Reshaping a minibinder for the co-chaperone HscB

How does a small protein hold on to a surface that is partly greasy and partly charged? The site considered here, on a co-chaperone HscB homolog from Betaproteobacteria, poses that problem. Its helices and an adjoining loop present hydrophobic side chains among glutamates, arginines and a lysine. A binder has to cover the former without stranding the latter away from water or a polar partner. Every structure and binding effect described here comes from computation, with no experimental measurement behind it.

The target sequence: MEQEFVMQTMTHTNYFELFGLAPSYRIDMTLLENTFCRLQGELHPDRHASHSENERRMALQMSADVNDAYRTLRHPVSRAQCLIRLAGYAEAENSATVSPAFLTAQMEWREAIEEASAMQDIKVLEVLARRLRHKLTTQENELAAMLDEQGDFQAAALRMNELRFYEKLRNDIDDVIENMESTTSHGRV

The starting binder, 67 residues long: MTPEEREELRAYGRRLIRHSPHFPPEFMGQVLRVIVGLLEEVDPELAEELRRAMERHVRAARRAAAA

Here is the predicted structure of the unmutated complex.
């Protein structure tokens, strides 16, 4: 019995097909990149200059589809979103509500960053950033298992939403560190 | 709900208001669903303050994206 994402008759909506990939969270990123470059080379307007208007229009549309698919599949969160939608769980994204306990953890992270920033303690900030990277890795491994092994798309939607909070947190701490290093190292040789 | 639980919920709401500008703005509806209903039973003014803080954050994020 086929339990894959249903290969629907909708051409170009299964982005994985454009790259010869099975729908999966863990994919061969080298294959994705190489296939993207090959397809864009084949679809370049120079290869179709002598073709009919319809053929040129189709090549341009396919090039746009390949670009959209590549942008979606190369980023972990949008790749997960694509898988959840392909499985028919698009509404889970809006209904998957983060818990109060999760929000408490997020506020604790931010309070620790604020305290370290107020003390201009770059070493503590770098420790927090490293711990956050480990947390992100753990969360991504769990998301991969939900999508690729368990087929639990409802749980995957919640985990994907939680990952977005951690990504924002990671970006914010990086900005704090960068700003402090720029300010403190300004007069250094 | 006990008086201790009510005060814990108020304190939680105040923490959320303080940190709301830093949450991903696309998830403000989720935060509202989880918390504002409970806060309205305990402290309707704080619940309204939380809602307004999150709406300001969403509006500010939309303005930044449009610029």
């Amino acid at each position: 019995m086929e339990q894959e994402f249903v290969m629907q008759t909708m051409t170009h909506t299964n982005y994985f097909e454009l790259f010869g990939l099975a729908p999966s969270y863990r994919i061969d990123m080298t294959l994705l990149e190489n296939t993207f470059c090959r397809l864009q080379g084949e679809l370049h307007p120079d290869r179709h200059a002598s073709h009919s208007e319809n053929e040129r229009r189709m090549a341009l549309q396919m090039s746009a589809d390949v670009n959209d698919a590549y942008r979606t599949l190369r980023h972990p969160v949008s790749r997960a979103q694509c898988l959840i939608r392909l499985a028919g769980y698009a509404e889970a994204e809006n209904s998957a509500t983060v818990s109060p306990a999760f929000l408490t953890a997020q506020m604790e992270w931010r309070e620790a960053i604020e305290e370290a920033s107020a003390m201009q303690d770059i070493k503590v900030l770098e420790v927090l950033a490293r711990r956050l990277r480990h947390k992100l890795t753990t969360q991504e491994n769990e998301l991969a298992a939900m999508l690729d092994e368990q087929g639990d798309f409802q749980a995957a939607a919640l985990r994907m939403n939680e990952l977005r909070f951690y990504e924002k947190l990671r970006n914010d701490i990086d900005d704090v560190i960068e700003n402090m290093e720029s300010t403190t190292s300004h007069g250094r040789v | 709900m006990t008086p201790e639980e009510r005060e814990e919920l108020r304190a939680y709401g105040r923490r959320l208001i303080r940190h709301s500008p830093h949450f991903p703005p696309e998830f403000m509806g989720q935060v509202l669903r989880v918390i504002v209903g409970l806060l309205e039973e305990v402290d309707p003014e704080l619940a309204e303050e939380l809602r307004r803080a999150m709406e300001r954050h969403v509006r500010a994020a939309r303005r930044a994206a449009a610029a």

In the starting model, the binder's first helix lays Y12, R15, L16 and H19 against target M107, while R15, R18 and H19 make polar contacts with target E111. Binder H22 ends that helix beside target R110. In the following loop, F23, P24 and F27 gather around target F165, and V31 touches target L103. Each mutant is made from, and compared with, the best design so far, called the baseline.

Mutant 1. The paired H22Y and F27Y change is predicted to be neutral for binding. Like the histidine, Y22 rests against target R110 and hydrogen bonds to it through the backbone, although the backbone bond to target K168 disappears. In the loop, Y27 keeps the phenylalanine's packing on target N161 and F165 and adds a hydrogen bond to N161, but leaves R164. Both tyrosines appear to be tolerated, though a gain at one could mask a loss at the other. The starting design remains the baseline.

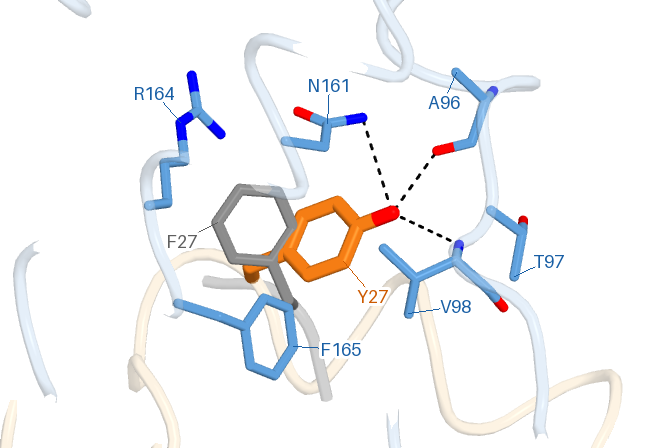
Binder F27Y near target N161, R164 and F165, with the old side chain gray, the new one orange and target residues blue. Here and below, any dashes link polar atoms that lie close in one sampled model; the discussion ignores those that don't recur across predictions.

Mutant 2. The binder bearing L16H and E26L is predicted to engage the target far less tightly than the baseline does. No reliable binding arrangement emerges, so only the old contacts can guide us. Binder L16 lies on target M107, whereas E26 only grazes target R164. Putting a polar ring against methionine is a plausible cause, but the loss of the loop's negative charge may matter too. Neither mutation is kept.

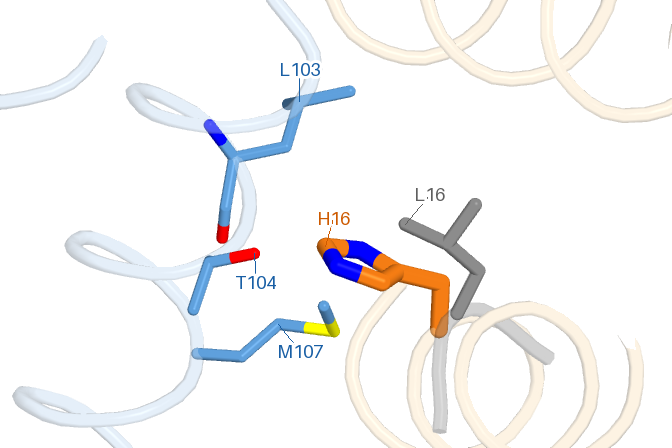
Binder L16H, superimposed on the baseline pose, near target L103, T104 and M107.

Mutant 3. It seems from the model that the F23K variant binds much more weakly than the baseline. The binder's F23 ring packs against target F165, and with lysine there the complex has no convincing pose. Lysine probably fails to replace that broad nonpolar contact, and it would bring a positive charge close to target R110 and K168. F23 stays.

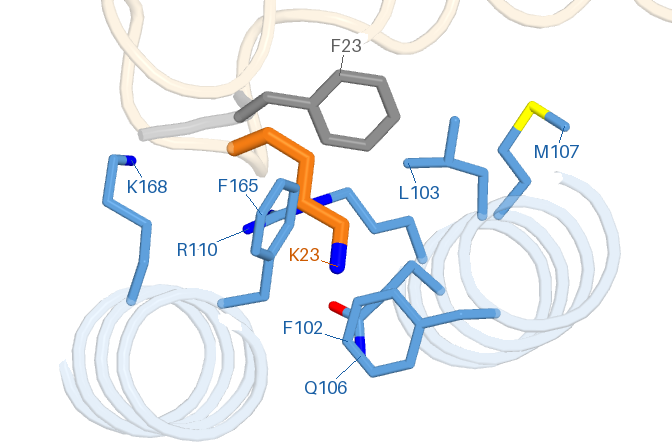
Binder F23K, overlaid on the baseline pose, near target L103, M107, R110, F165 and K168.

Mutant 4. Following Y12F and F27L, the complex shows improved predicted binding. Binder Y12 packs on target P100 and M107 and hydrogen bonds to the P100 backbone. F12 gives up that bond, keeps the packing and also reaches target L103. Meanwhile, L27 touches the same target residues as F27, namely N161, R164 and F165. A wholly nonpolar ring may suit the patch around position 12 better, although the two mutations cannot be credited separately. Both enter the new baseline.

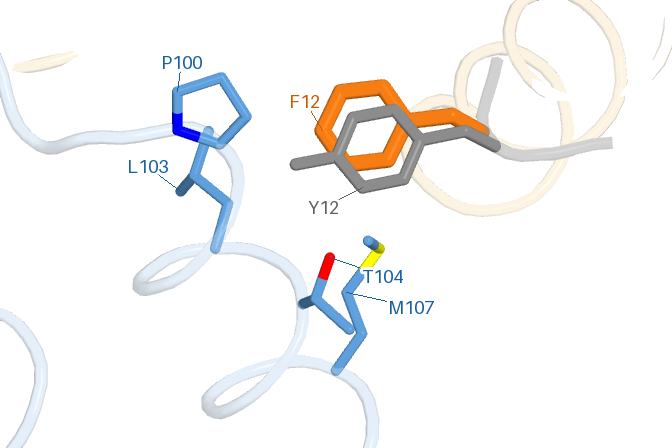
Binder Y12F beside target P100, L103, T104 and M107.

Mutant 5. The R18M and H22S change is predicted to hurt binding severely, and the model cannot place the binder with confidence. Methionine cannot form the salt bridge between binder R18 and target E111. Serine retains the backbone through which H22 bonds to target R110 and K168, but offers little side chain to pack against R110. Either loss could be responsible, and the pair is discarded.

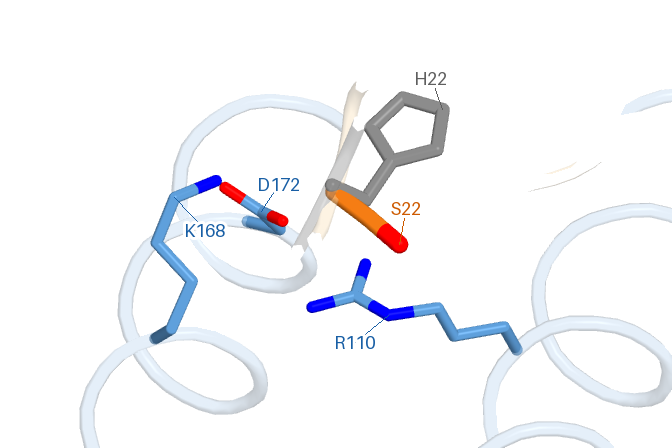
Binder H22S, superimposed on the baseline pose, near target R110, K168 and D172.

Mutant 6. The binder bearing H19D and V31R is expected to engage the target far less tightly than the baseline does. In the baseline, H19 packs on target M107, R110 and E111 and hydrogen bonds to E111, while V31 skims target V98, L103 and F165. The mutant docks elsewhere. There, R31 meets target V6, T9 and M62 and forms a salt bridge with D65, while D19 sits near the like charge of target E55. The new salt bridge is best read as a by-product of leaving the original site. The baseline is unchanged.

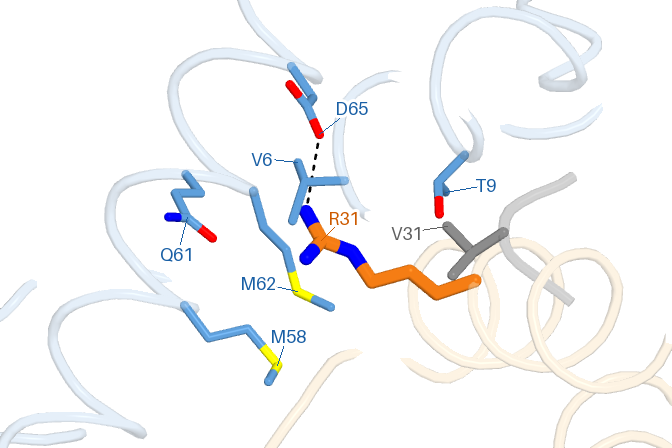
Binder V31R near target V6, T9, M62 and D65, with the old binder laid onto the new pose.

Mutant 7. It seems that the F23L variant binds much more weakly than the baseline, as computed. Binder F23 now spans target L103 and F165, and the leucine version yields no dependable pose. Leucine is hydrophobic and uncharged, so an unwelcome charge cannot explain both this result and that of F23K. The position probably needs the size or flat shape of an aromatic ring, and F23 is retained.

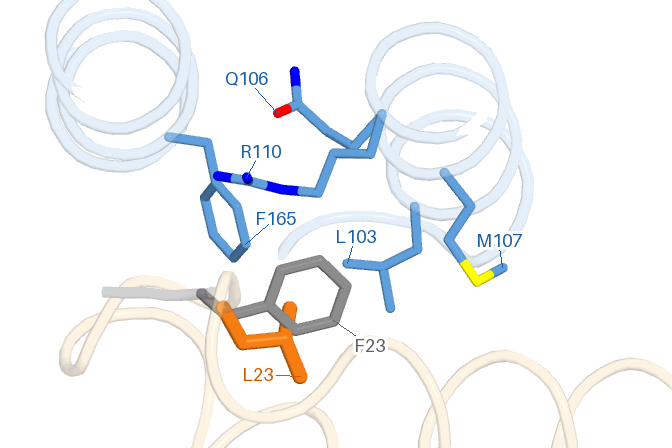
Binder F23L, overlaid on the baseline pose, among target L103, Q106, M107, R110 and F165.

Mutant 8. Following H22R, the complex shows sharply impaired predicted binding. Arginine forms a salt bridge with target E114, but the histidine's packing on target R110 and its backbone bonds to R110 and K168 vanish. The binder's loop shifts as well. F23 leaves target L103 and F165 for M107, and P24 leaves target R164, while E26 and L27 pick up target F165 and V98, respectively. The added ion pair apparently does not repay this rearrangement, and H22 stays.

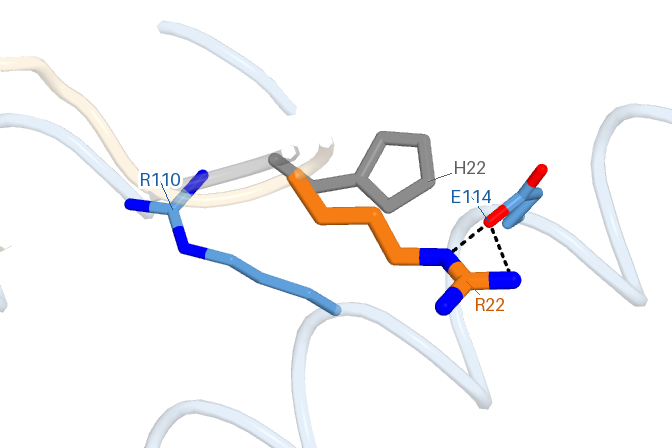
Binder H22R with target R110 and E114, the old binder being laid onto the new pose.

Mutant 9. The R18L and E26K change is predicted to hurt binding badly, leaving no trustworthy pose. In this baseline, binder R18 pairs with target E111 and binder E26 with target R164. Leucine removes the first salt bridge, and lysine would turn the second into a repulsion. Every mutant so far that alters R18 or E26 has fared poorly in the models, but always with a second mutation present, so their individual importance is uncertain. Both original residues remain.

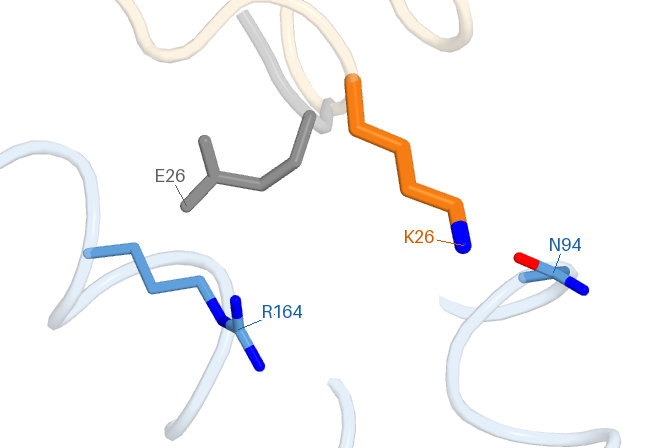
Binder E26K, superimposed on the baseline pose, near target N94 and R164.

Mutant 10. The binder bearing H19D alone is predicted to engage the target far less tightly than the baseline does. No well-defined complex is found. Aspartate is too short to cover target M107 and R110 as histidine does, and it would put a negative charge beside target E111, the histidine's hydrogen-bond partner. Both effects probably contribute. This mutation could by itself account for the poor result of mutant 6, and it is dropped.

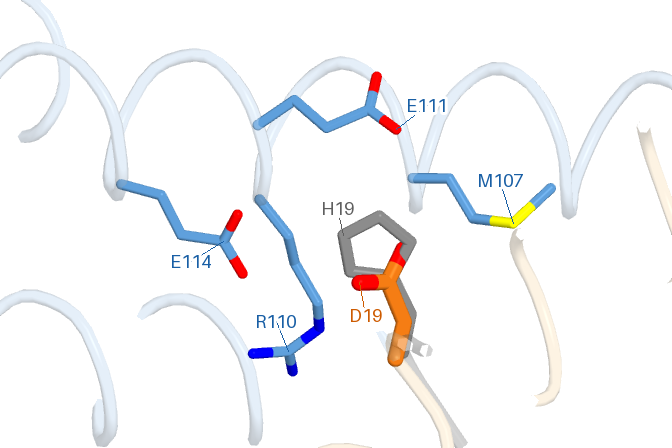
Binder H19D, overlaid on the baseline pose, near target M107, R110, E111 and E114.

Mutant 11. It seems that the R14E and H19Y variant binds about as strongly as the baseline in the model. Binder position 14 makes no lasting target contact with either charge. Y19 preserves the packing on target M107, R110 and E111, and hydrogen bonds to E114 in place of E111. Together with H19D, this suggests that position 19 suits a ring able to donate a hydrogen bond. With no gain, neither mutation is adopted.

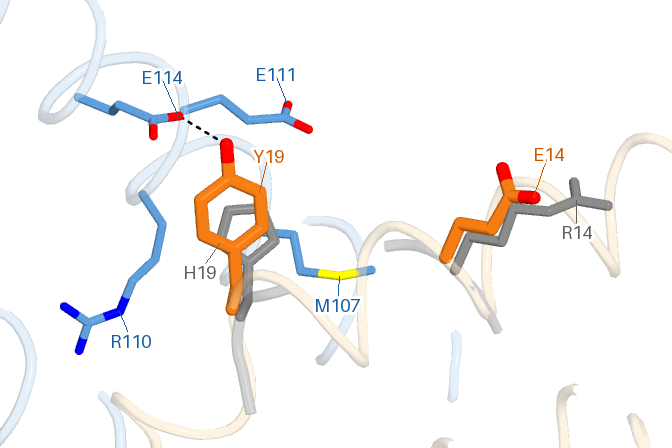
Binder H19Y and R14E, shown with target M107, R110, E111 and E114.

Mutant 12. Following S20L, the complex shows improved predicted binding. Neither serine nor leucine at this position in the binder's first helix touches the target consistently, so direct contacts do not explain the gain. Elsewhere, binder F23 gains packing on target Q106, Q30 hydrogen bonds to the backbone of target V98, and R33 bonds to target T97, while binder V34 loses contact with T97. Leucine might steady the helix or help position the loop from within the binder. S20L joins the baseline.

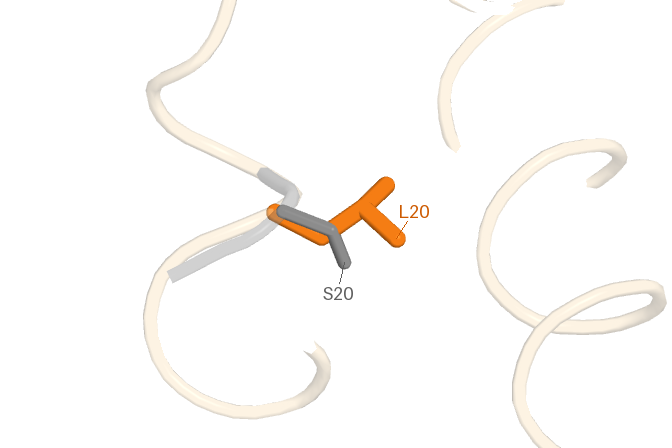
Binder S20L, with no target residue close enough to be drawn.

Mutant 13. The L27M and V34Y change is predicted to help binding. M27 keeps the leucine's contacts with target N161, R164 and F165. In the binder's second helix, V34 packs on target V98, P100 and L103, whereas Y34 lies against T97 and hydrogen bonds to the V98 backbone. Binder V31 now packs on target V98, and binder L32 on target L103 and F165. In exchange, binder H19 loses target R110, and Q30 and R33 lose bonds to the backbone of target V98 and N94, respectively. Better seating along the target's loop may underlie the gain, but neither mutation is tested alone. Both are carried forward.

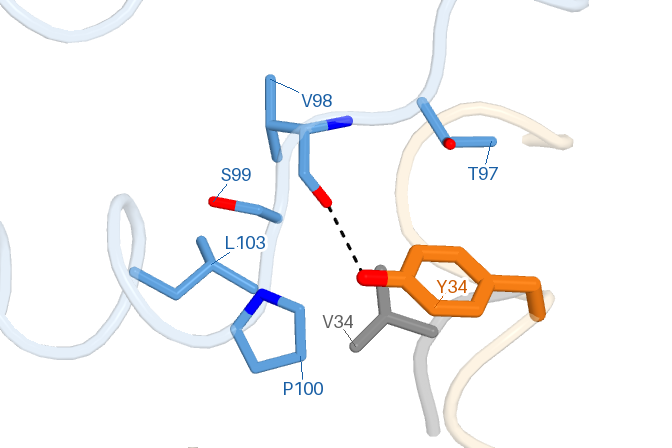
Binder V34Y beside target T97, V98, S99, P100 and L103.

Mutant 14. The binder bearing M27L and L32F is expected to engage the target less tightly than the baseline does. L27 meets the same target residues as methionine, but F32 has no steady contact where L32 packed on target L103 and F165. Binder F23 also loses target R110, and P24 loses target K168. The contacts point to a poor fit for the larger ring at position 32, though the return to leucine at 27 may share the cost. The baseline stands.

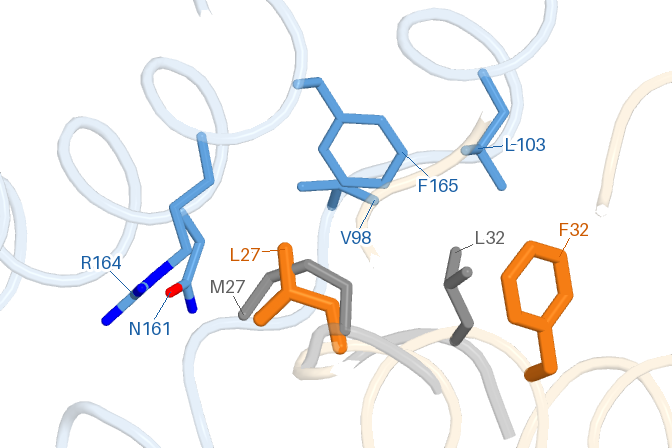
Binder M27L and L32F near target V98, L103, N161, R164 and F165.

Mutant 15. It seems that the V31M and Y34E variant binds about as strongly as the baseline, by prediction. M31 touches target L103 instead of V98, and E34 keeps the packing on target T97 without tyrosine's bond to the V98 backbone. Binder R18 gains a salt bridge to target E114, and Q30 gains packing on target T97 and a bond to the A96 backbone. However, binder E26 loses target R164, and L32 loses target L103 and F165. These exchanges appear to cancel, and the mutations are not kept.

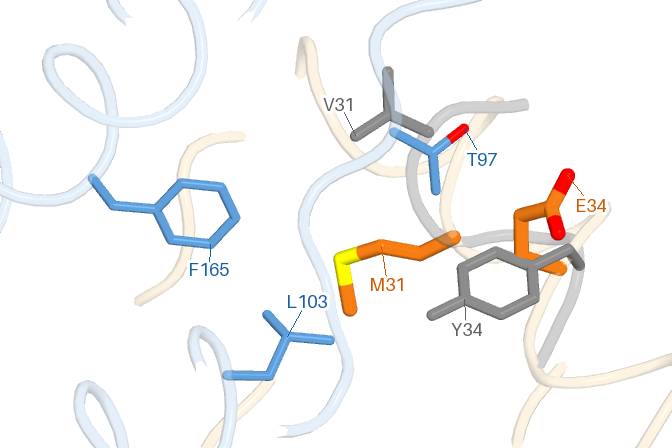
Binder V31M and Y34E near target T97, L103 and F165, with the old binder laid onto the new pose.

Mutant 16. Following F12L and R15S, the complex shows impaired predicted binding. L12 still touches target P100 and L103 but no longer reaches M107. S15 keeps contact with M107 but forfeits the salt bridge to target E111. Binder F23 trades target Q106 and R110 for M107, and L32 loses target F165, while H19 and I35 gain target R110 and P100, respectively. Shortening either side chain could explain the decline, and both mutations are set aside.

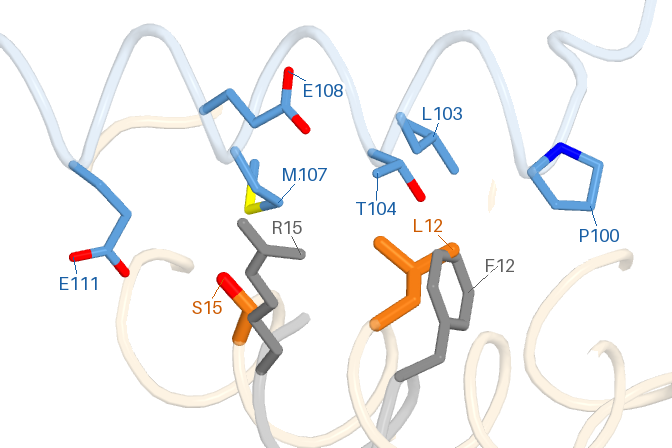
Binder F12L and R15S near target P100, L103, M107 and E111.

The best design overall is mutant 13, which carries Y12F, S20L, F27M and V34Y relative to the start. It is predicted to bind far better than the starting binder, with a confidently modelled interface.

The final sequence: MTPEEREELRAFGRRLIRHLPHFPPEMMGQVLRYIVGLLEEVDPELAEELRRAMERHVRAARRAAAA

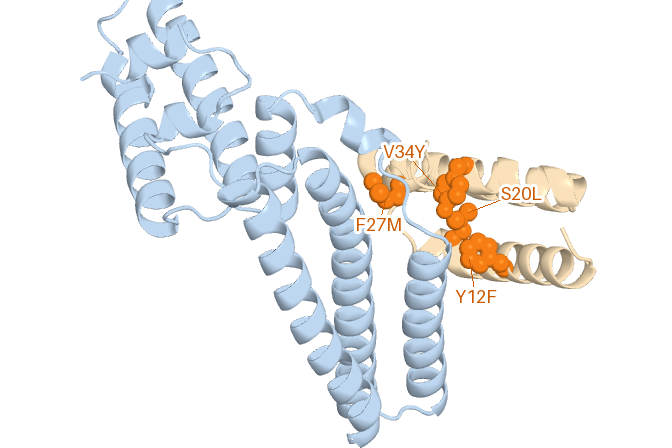
The whole final complex, with the target pale blue, the binder pale orange and the side chains that differ from the start as orange spheres.

For this target, the predictions favor continuous hydrophobic cover over P100, L103, M107 and F165. On the binder, that means phenylalanine at 23, where even leucine falls short, supported by F12, L16, P24 and L32. Position 27 accommodates several large uncharged side chains, with methionine in the best design. Leucine at 20 is favored despite making no steady target contact. Y34 can bond to the backbone of the target's loop, although this region accepts other arrangements.

Around that core, the models favor histidine or tyrosine at binder position 19, facing target M107 and the nearby glutamates, and at 22, against target R110. They also support keeping binder R15 and R18 near target E111, and binder E26 opposite target R164, though this evidence comes from paired mutations. The clearest things to avoid are aspartate at 19, arginine at 22, and lysine or leucine at 23. More generally, the predictions disfavor buying a new salt bridge at the expense of the packing that holds the binder in place.